This report follows a nanobody (VHH), a single-domain antibody fragment, as it is altered step by step against a DUF7704 domain-containing protein from the fungal order Pleosporales. The target sequence shown may be one domain of the full protein.

Target sequence: MTPSYTRIPNFYRLFFTYLDPLICVWGASMDFFLPSLVLSSHIPSPPVPDQGHIMVLTQRGGGMLDFGIVSAVLLRYTDDVNIWSIVQVACLTVDLAYYWSAWRVLGGQGRLSPGAWRAEDWASLGITVFAGAVRAAFLMGVGFGKEEGVKGVKGVKRQ

Starting nanobody sequence: QVQLQESGGGLVQAGGSLRLSCKASGITHSNYIMTWYRQAPGKERELVALIKNNGRTATVDSVKGRFTISRDNVQNTVYLEMNNLKPEDTAVYYCNADDQMWPFDYWGQGTQVTVSS

Computed backbone of the complex, before any changes:
Amino acid sequence: MTPSYTRIPNFYRLFFTYLDPLICVWGASMDFFLPSLVLSSHIPSPPVPDQGHIMVLTQRGGGMLDFGIVSAVLLRYTDDVNIWSIVQVACLTVDLAYYWSAWRVLGGQGRLSPGAWRAEDWASLGITVFAGAVRAAFLMGVGFGKEEGVKGVKGVKRQ
Amino acid sequence: QVQLQESGGGLVQAGGSLRLSCKASGITHSNYIMTWYRQAPGKERELVALIKNNGRTATVDSVKGRFTISRDNVQNTVYLEMNNLKPEDTAVYYCNADDQMWPFDYWGQGTQVTVSS
């Protein structure tokens, strides 16, 4: 009987326990202290932030810190791929909501064509697509079962 | 920086026993997955046994029931008790420390185990 063990590749450990939490902290900081900058990511002449924006962005920033803590701390204390996958599925739902919001906002502006995108649009979409791609690659098992130049037990979950 | 030193290898007759040790120095925390690998001549390195921070272990089927991995967190040492050794167990055995707080792992230099028939 093959033992049920899956080693998570170092790239994913670096990304999800260091880089992604840093992105969460940075994003939360903007939500808390720079709402105009946040609004400008897909709105070329954004409104002055009002009480509704402050309320929602403050709460969204809290949610980003929540995911940042889970990613930075919980994932350092478990090697269970299922627990890691649950965290990535949760984060991916946020990424998907972002893509949907960008589609609605750019669509309402008549700017769905990439030729109409500003540097801010490209930067925001590019970063989020990259992070989403890393999460999708993890969930699909890309890079699992390799032991960095060592013949090892495949990334087999349970029998 | 974590450094690993393997010891306890040597020449043994088939059916014999050896105990390998892996002493870790430079440790700042205890959250590591410790793994023994082996590499036979002309073959790729393969996982033999591991022990997690919580004491859970796993072993490859070819050594199950013959090899036991254990850990002494006070001495920062991981052991591989090898019993009923077979000639196919002949290899260089390597210790690996997979740091769970930082995304790095560390390797020892290896110790030779030779099992004569």
């Amino acid at each position: 009987m093959t033992p049920s063990y899956t080693r998570i590749p170092n790239f994913y450990r670096l990304f999800f326990t260091y880089l992604d939490p840093l992105i969460c902290v940075w994003g939360a900081s903007m939500d808390f202290f720079l709402p105009s900058l946040v609004l400008s990511s897909h709105i070329p002449s954004p409104p002055v932030p009002d009480q509704g924006h402050i309320m929602v962005l403050t709460q969204r920033g809290g949610g980003m810190l929540d995911f940042g803590i889970v990613s930075a701390v919980l994932l350092r204390y478990t090697d269970d791929v299922n627990i890691w996958s649950i965290v990535q599925v949760a984060c991916l739902t946020v990424d998907l909501a972002y893509y949907w919001s960008a589609w609605r906002v750019l669509g309402g502006q008549g700017r769905l064509s990439p030729g109409a995108w500003r540097a801010e649009d490209w930067a925001s979409l590019g970063i989020t697509v990259f992070a989403g791609a890393v999460r999708a690659a993890f969930l699909m098992g890309v890079g699992f079962g390799k032991e960095e130049g060592v013949k090892g037990v495949k990334g087999v979950k349970r029998q | 920086q974590v450094q690993l030193q393997e010891s306890g290898g040597g020449l043994v007759q088939a059916g014999g026993s050896l105990r390998l040790s892996c002493k870790a120095s430079g440790i700042t925390h205890s959250n590591y997955i410790m793994t023994w690998y082996r590499q036979a001549p002309g073959k790729e390195r393969e996982l033999v046994a591991l022990i997690k921070n919580n004491g859970r272990t796993a072993t490859v089927d070819s050594v199950k029931g013959r090899f036991t991995i254990s850990r002494d967190n006070v001495q920062n040492t991981v052991y591989l008790e090898m019993n009923n050794l077979k000639p196919e167990d002949t290899a260089v055995y390597y210790c690996n420390a997979d740091d769970q707080m930082w995304p790095f792992d560390y390797w020892g230099q290896g110790t030779q185990v030779t099992v004569s028939s």

Both chains are numbered sequentially along the sequences shown, so the nanobody numbers do not follow an antibody numbering scheme.

The target site combines several kinds of surface. Helices supply Arg13, Leu14, Tyr18, Arg76 and Tyr77, strands supply Tyr5 and Val153, and loops supply Arg7 and Asp79. The site therefore offers positive charge, aromatic rings and a few greasy patches, with one acidic residue among them.

The starting nanobody meets this surface mainly through its third binding loop, CDR3. There, Asp98 forms salt bridges with target Arg7 and Arg13, while Met101, Trp102 and Pro103 pack on the helices. In CDR1, the Asn31 side chain hydrogen-bonds to the backbone of target Arg76. Leu47 in the framework and Leu50 in CDR2 pack on target Tyr5, as does Lys52, which also forms a salt bridge with target Asp79.

Structures and binding effects alike come from a structure prediction model's assessment of the interface; none is measured. Each variant is compared with the parent, meaning the best design so far.

## Variant 1: W102V

The mutation W102V, in CDR3, leaves predicted binding about level with the parent, which stays unchanged. Trp102 packs on target Tyr18. Val102 still does, and its backbone also hydrogen-bonds with target Arg13, while the binder shifts in the model. The large aromatic ring may contribute little here that a small greasy side chain cannot replace.

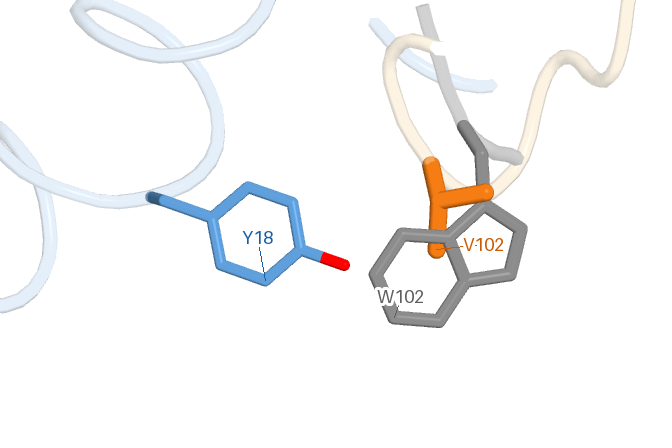
W102V beside target Tyr18, with the old side chain in gray, the new one in orange and the target residue in blue. Here and below, any dashes link polar atoms that lie close in one sampled model; the text counts only contacts that most of the models share.

## Variant 2: R56F

Replacing a charged side chain in CDR2 with an aromatic one, R56F is as likely to bind as the parent, by the model, and is not carried forward. Arg56 has no steady contact with the target, and Phe56 only grazes target Arg158 in a shifted pose. With so little contact before or after, a neutral result is unsurprising.

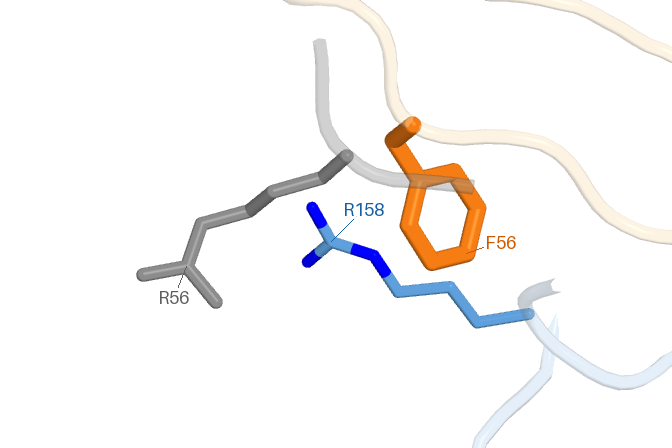
R56F near target Arg158.

## Variant 3: I33Y

The mutation I33Y, in CDR1, is expected to hurt binding, so Ile33 stays. In the parent, Ile33 packs on target Asp79. The model finds no reliable placement for Tyr33, so its new contacts cannot be read. Tyrosine is much larger than isoleucine, and its bulk may be hard to fit at this position.

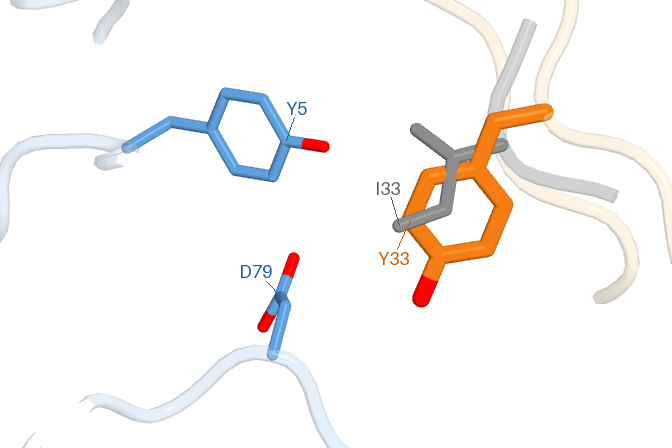
I33Y near target Tyr5 and Asp79.

## Variant 4: Q100G

In CDR3, Q100G is less likely to bind than the parent, by the model, and the parent keeps Gln100. That glutamine has only slight contact with target Arg13, Arg76 and Asp79. The variant has no trustworthy pose. Glycine has no side chain and loosens the backbone, so the loop may lose some of its shape as well as those light touches.

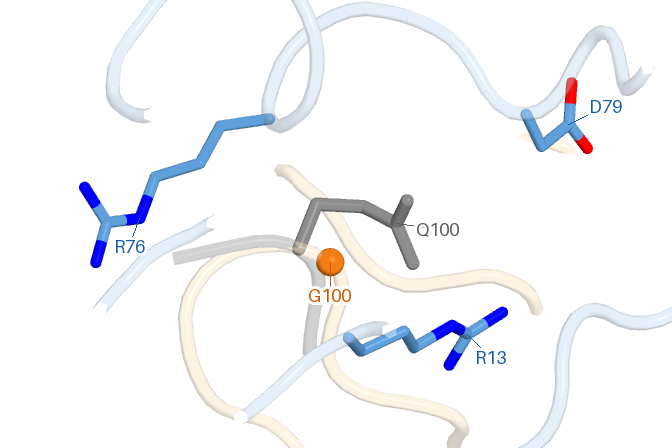
Q100G near target Arg13, Arg76 and Asp79.

## Variant 5: P103V

The mutation P103V, in CDR3, is expected to help greatly, and Val103 enters the parent. Pro103 packs on target Arg13, Leu14 and Tyr18; Val103 packs on Asn10, Arg13 and Leu14 instead. Next to it, the backbone of Trp102 gains a hydrogen bond with target Tyr18. Valine keeps the greasy character but lacks proline's rigid ring, which may let this stretch of loop settle better against the helices.

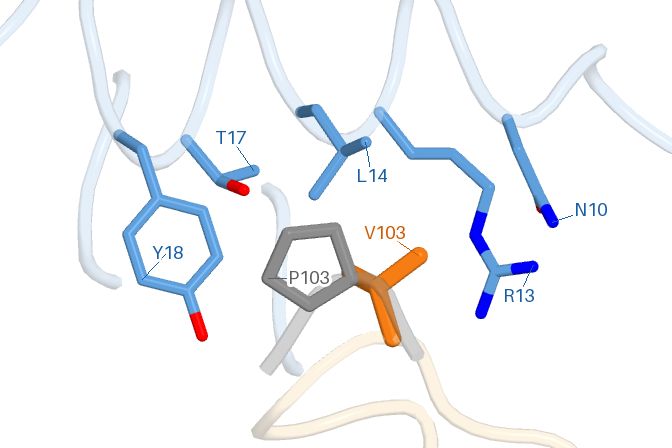
P103V among target Asn10, Arg13, Leu14, Thr17 and Tyr18.

## Variant 6: T59I

At the far end of CDR2, T59I makes no real difference to predicted binding, and Thr59 remains. Both the threonine and the isoleucine merely skim target Pro3, although the binder shifts in the model. The position seems too lightly engaged for the added greasy surface to matter.

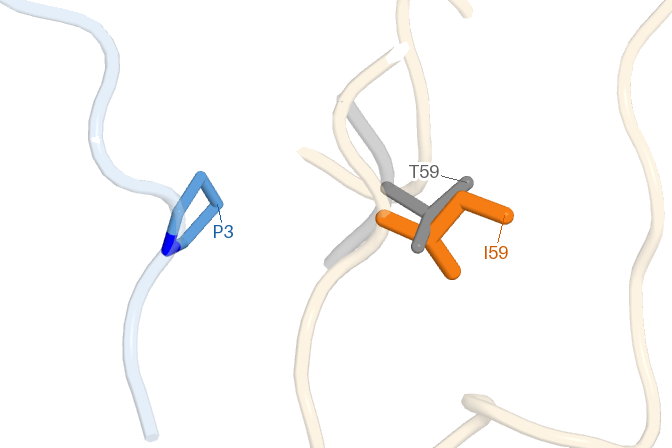
T59I near target Pro3.

## Variant 7: N54P and D98E

Two mutations arrive together here, N54P in CDR2 and D98E in CDR3, and the pair is far less likely to bind, by the model. Neither is kept. Asn54 has no steady contact in this parent, whereas Asp98 holds salt bridges with target Arg7 and Arg13. Glutamate keeps the negative charge but is longer, and proline stiffens the backbone. Either change could be at fault; the variant has no dependable pose and cannot separate them.

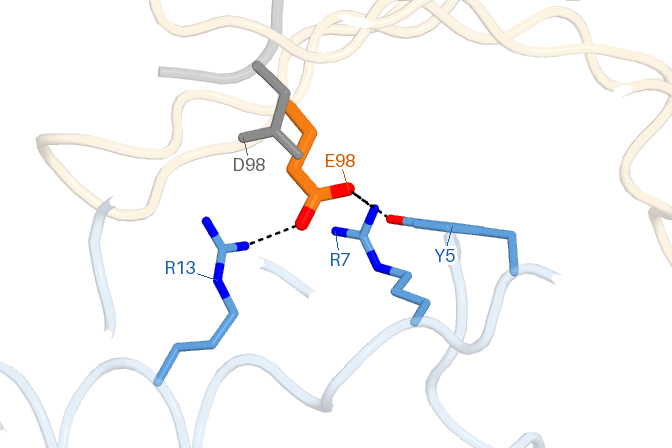
D98E, one of the two mutations, near target Tyr5, Arg7 and Arg13.

## Variant 8: N31D

The mutation N31D, in CDR1, is expected to hurt badly, and the parent retains Asn31. The asparagine side chain hydrogen-bonds to the backbone of target Arg76. With Asp31, the model gives no pose firm enough to interpret. The two side chains are nearly the same size, so the likelier problem is the swap of a neutral amide for a negative charge.

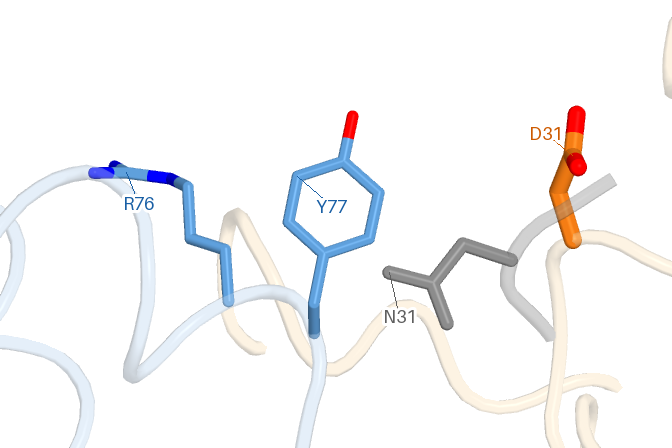
N31D near target Arg76 and Tyr77, with the variant laid onto the earlier design's pose.

## Variant 9: R56F

R56F returns, now in a parent that carries Val103. This time it is more likely to bind than the parent, by the model, and Phe56 is carried forward. Neither Arg56 nor Phe56 has a steady contact with the target, though the binder shifts. The listed contacts therefore do not explain the gain. The same mutation is neutral in the starting design, so its effect appears to depend on the surrounding sequence.

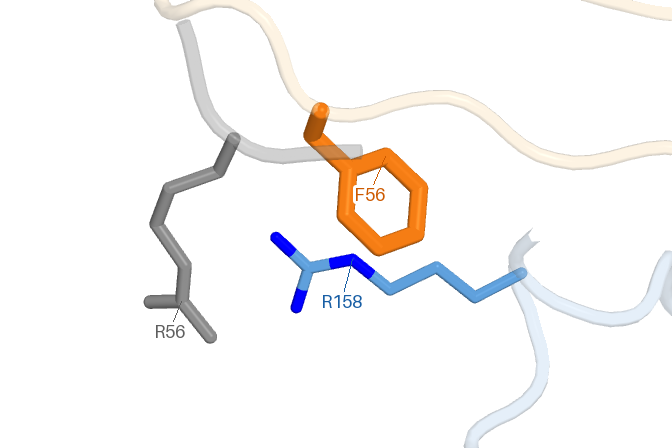
R56F near target Arg158, in the parent that carries Val103.

## Variant 10: Q100E

At a CDR3 position already seen as glycine, Q100E is predicted to weaken binding severely, and Gln100 stays. The glutamine lightly touches target Arg13, Arg76 and Asp79, while Glu100 has no reliable pose. A negative charge could be repelled by Asp79, yet the two arginines should attract it, so the contacts alone do not settle the cause.

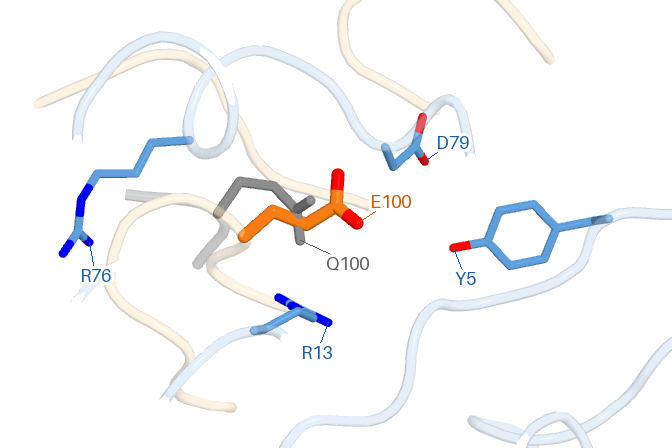
Q100E near target Tyr5, Arg13, Arg76 and Asp79.

## Variant 11: D98Y

The mutation D98Y, in CDR3, makes binding much less likely, by the model, and Asp98 is retained. Its salt bridges with target Arg7 and Arg13 disappear. Tyr98 packs on both arginines and hydrogen-bonds with Asn10 and Arg13, and Ile33, Leu47 and Trp102 each gain packing elsewhere. Against that, Asp99 loses its backbone hydrogen bond with Arg13. The new contacts evidently do not compensate, probably because a neutral ring cannot replace a negative charge facing two positive ones.

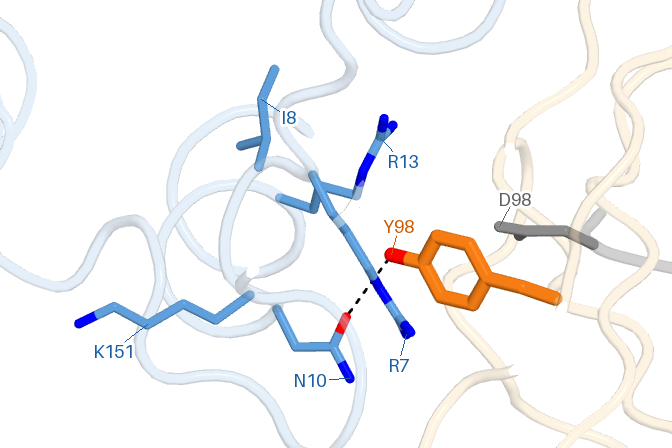
D98Y near target Arg7, Ile8, Asn10, Arg13 and Lys151.

## Variant 12: I33V and T57Y

This variant combines I33V in CDR1 with T57Y in CDR2. The pair is expected to help, and both mutations join the parent. Ile33 only brushes target Tyr5 and Asp79, whereas Val33 packs on Tyr5. Thr57 has no steady contact; Tyr57 packs on target Val156, and the two residues pair through their backbones. In the shifted pose, Asn54 also packs on target Lys157, Gly55 forms a backbone-to-backbone hydrogen bond with Arg158, and Phe56 packs on Ser4. The broader CDR2 contact plausibly underlies the gain, but the two mutations are not tested apart.

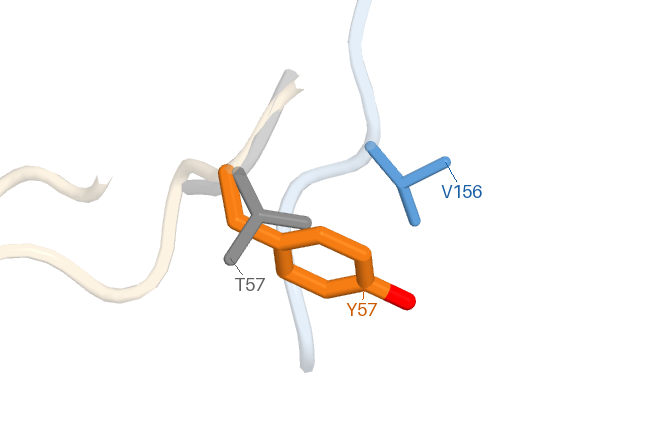
T57Y beside target Val156, with the old binder laid onto the new pose.

## Variant 13: N54M

In CDR2, N54M is far less likely to bind than the parent, by the model, so Asn54 stays. The asparagine packs on target Lys157, but Met54 finds no steady contact. Nearby, Gly55 loses its backbone bond with Arg158, and Phe56 no longer packs on Pro3 and Ser4. Leu47 gains packing on Val153, which is not enough. A greasy side chain may simply suit the surroundings of a charged lysine less well than a polar one.

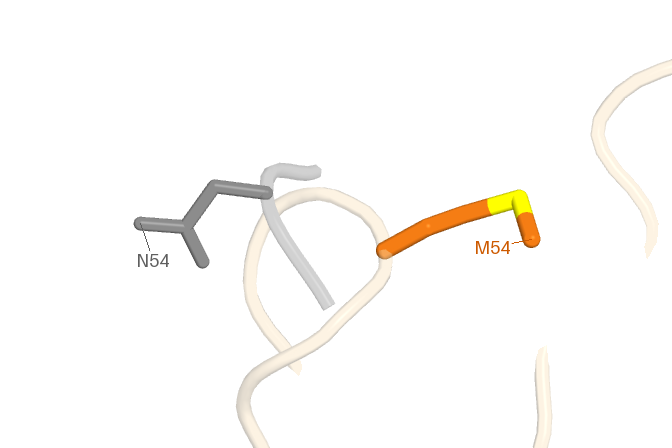
N54M, with the old binder laid onto the new pose and no target residue close enough to be drawn.

## Variant 14: F56Y

The mutation F56Y, also in CDR2, is expected to hurt severely, and the parent keeps Phe56. That ring now packs on target Pro3, Ser4, Tyr5 and Gly155. Tyr56 scarcely reaches Tyr5, the binder shifts, and the neighboring contacts of Asn54, Gly55 and Tyr57 with Lys157, Arg158 and Val156 are lost. The two side chains differ only by a hydroxyl, which suggests that this packed spot does not accommodate the extra polar group.

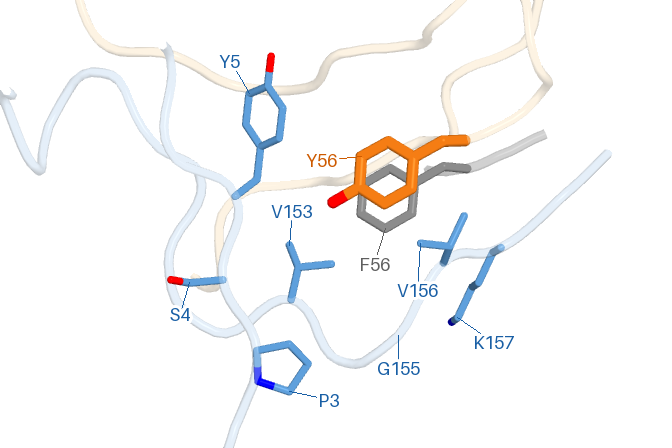
F56Y among target Pro3, Ser4, Tyr5, Val153, Gly155, Val156 and Lys157.

## Variant 15: Y57T and Q100Y

Here Y57T restores the original CDR2 threonine while Q100Y places an aromatic ring in CDR3. Together they leave predicted binding essentially unchanged, and neither is adopted. Thr57 loses the packing and backbone bond with target Val156, and Asn54, Gly55 and Phe56 also lose contacts. On the other side, Tyr100 packs on Tyr77, Thr78 and Asp79, and Asn31 packs on Tyr77. Gains in CDR3 may offset losses in CDR2, though the pair cannot show what either mutation does alone.

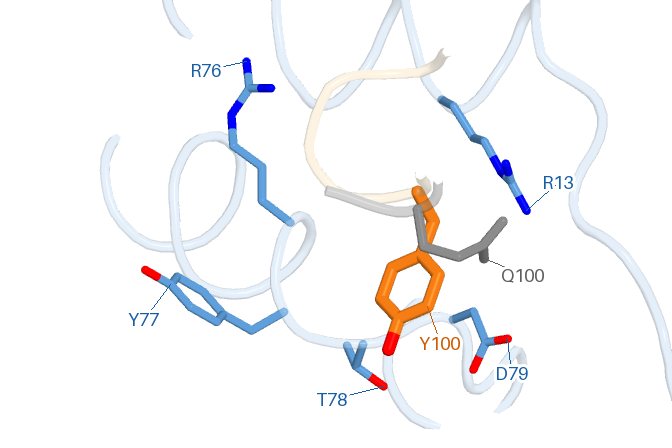
Q100Y near target Arg13, Arg76, Tyr77, Thr78 and Asp79.

## Variant 16: M101Y and D105L

Both mutations in this variant, M101Y and D105L, lie in CDR3. By the model, the pair is no more and no less likely to bind, and the parent is unchanged. Tyr101 keeps the backbone hydrogen bond with target Arg76 and packs on Arg76 and Tyr77, where Met101 packs on Tyr77 alone. Asp105 gives up a salt bridge with Arg7 and a hydrogen bond with Asn10; Leu105 packs on Arg7 and Glu148. Gln100 gains a hydrogen bond with Tyr5 as Asp99 loses its own with Arg13. Extra packing may balance the lost polar contacts, but the individual effects stay unknown.

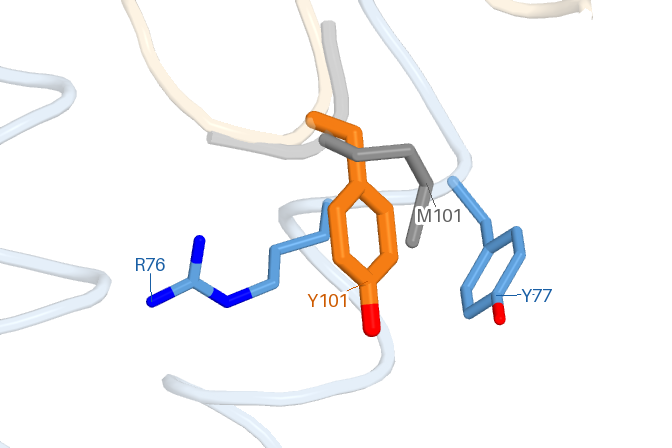
M101Y near target Arg76 and Tyr77.

## Variant 17: N54L

With N54L, CDR2 again receives a greasy side chain at position 54, and binding is predicted to suffer greatly. Asn54 is retained. Its packing on target Lys157 gives way to a faint touch on Arg158 by Leu54. Gly55 loses its backbone bond with Arg158, and Phe56 loses its packing on Pro3 and Ser4, while Leu47 gains Val153. As with methionine, a nonpolar side chain seems poorly matched to this positively charged edge.

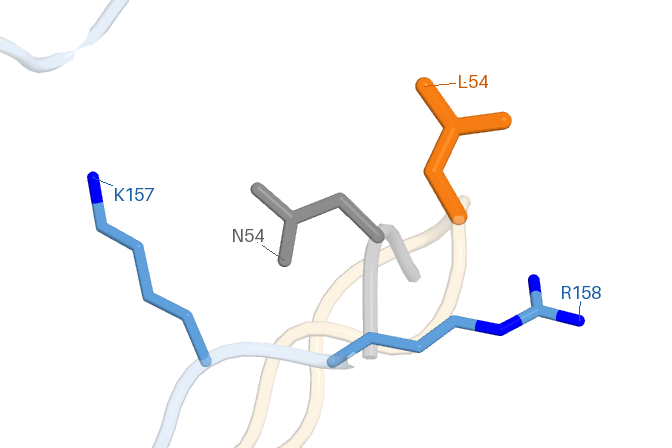
N54L near target Lys157 and Arg158.

## Variant 18: F56Y and D99S

F56Y in CDR2 is paired here with D99S in CDR3, and the combination is much less likely to bind, by the model. Neither mutation is taken up. Phe56 packs on target Pro3, Ser4, Tyr5 and Gly155, and the backbone of Asp99 hydrogen-bonds with Arg13. The variant yields no pose clear enough to compare. F56Y alone is already predicted to be very harmful in this parent, so the contribution of D99S remains open.

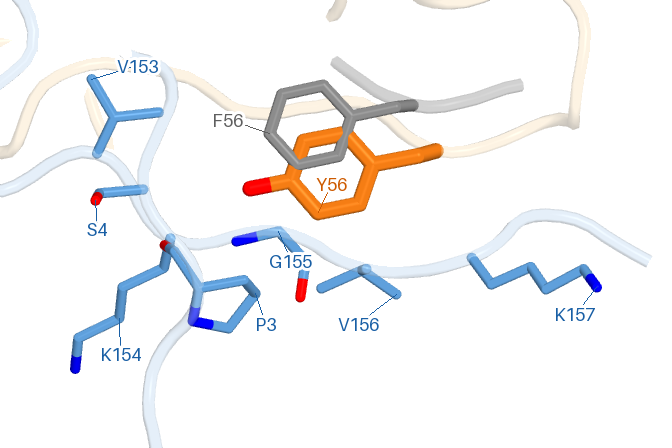
F56Y, one of the two mutations, near target Pro3, Ser4, Val153, Lys154, Gly155, Val156 and Lys157.

## Final design

The best design carries four mutations relative to the start: I33V, R56F, T57Y and P103V. It is much more likely to bind than the starting nanobody, by the model, though confidence in its predicted interface is only moderate.

Final nanobody sequence: QVQLQESGGGLVQAGGSLRLSCKASGITHSNYVMTWYRQAPGKERELVALIKNNGFYATVDSVKGRFTISRDNVQNTVYLEMNNLKPEDTAVYYCNADDQMWVFDYWGQGTQVTVSS

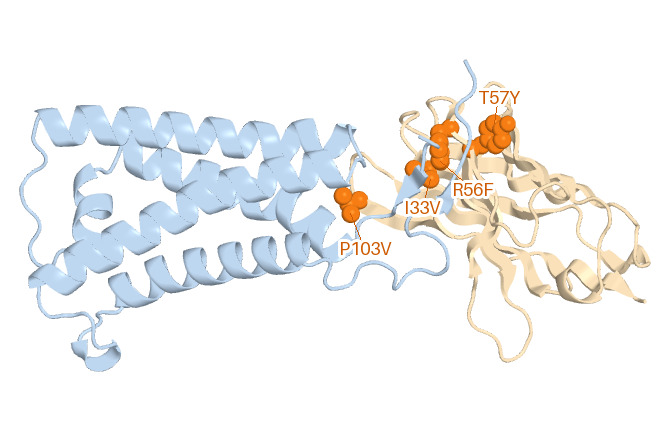
The whole final complex, with the target in pale blue, the binder in pale orange and the side chains that differ from the start as orange spheres.

## What this target wants from a binder

The predictions favor a binder that holds the target's helices with CDR3 and lays CDR2 along the strand and loop residues from Gly155 to Arg158, together with Pro3, Ser4 and Tyr5.

In CDR3, position 98 calls for a negative charge facing target Arg7 and Arg13. Aspartate serves best among the side chains tried; tyrosine is far worse, and glutamate is seen only alongside N54P. Position 103 favors valine over proline. Position 100 is poorly served by glycine or glutamate, while tyrosine is tolerated in combination with Y57T. Position 102 accepts valine in the starting design, so a large ring there does not look essential.

In CDR2, position 54 favors asparagine beside target Lys157, and the greasy methionine and leucine are best avoided. Position 56 favors phenylalanine. Its advantage over arginine appears only once Val103 is present, and adding a hydroxyl, as in tyrosine, is predicted to be costly. Tyrosine at position 57 reaches target Val156, but it is tested only in pairs, so its own value is uncertain. Position 59 appears indifferent.

In CDR1, position 31 favors the neutral amide of asparagine over the charge of aspartate. Position 33 favors a compact greasy side chain over tyrosine; valine is part of a helpful pair, so its edge over isoleucine is unproven. Leu50 and Lys52 keep their contacts with target Tyr5, and Lys52 its salt bridge with Asp79, from start to finish. Neither is varied, so keeping them is the cautious choice.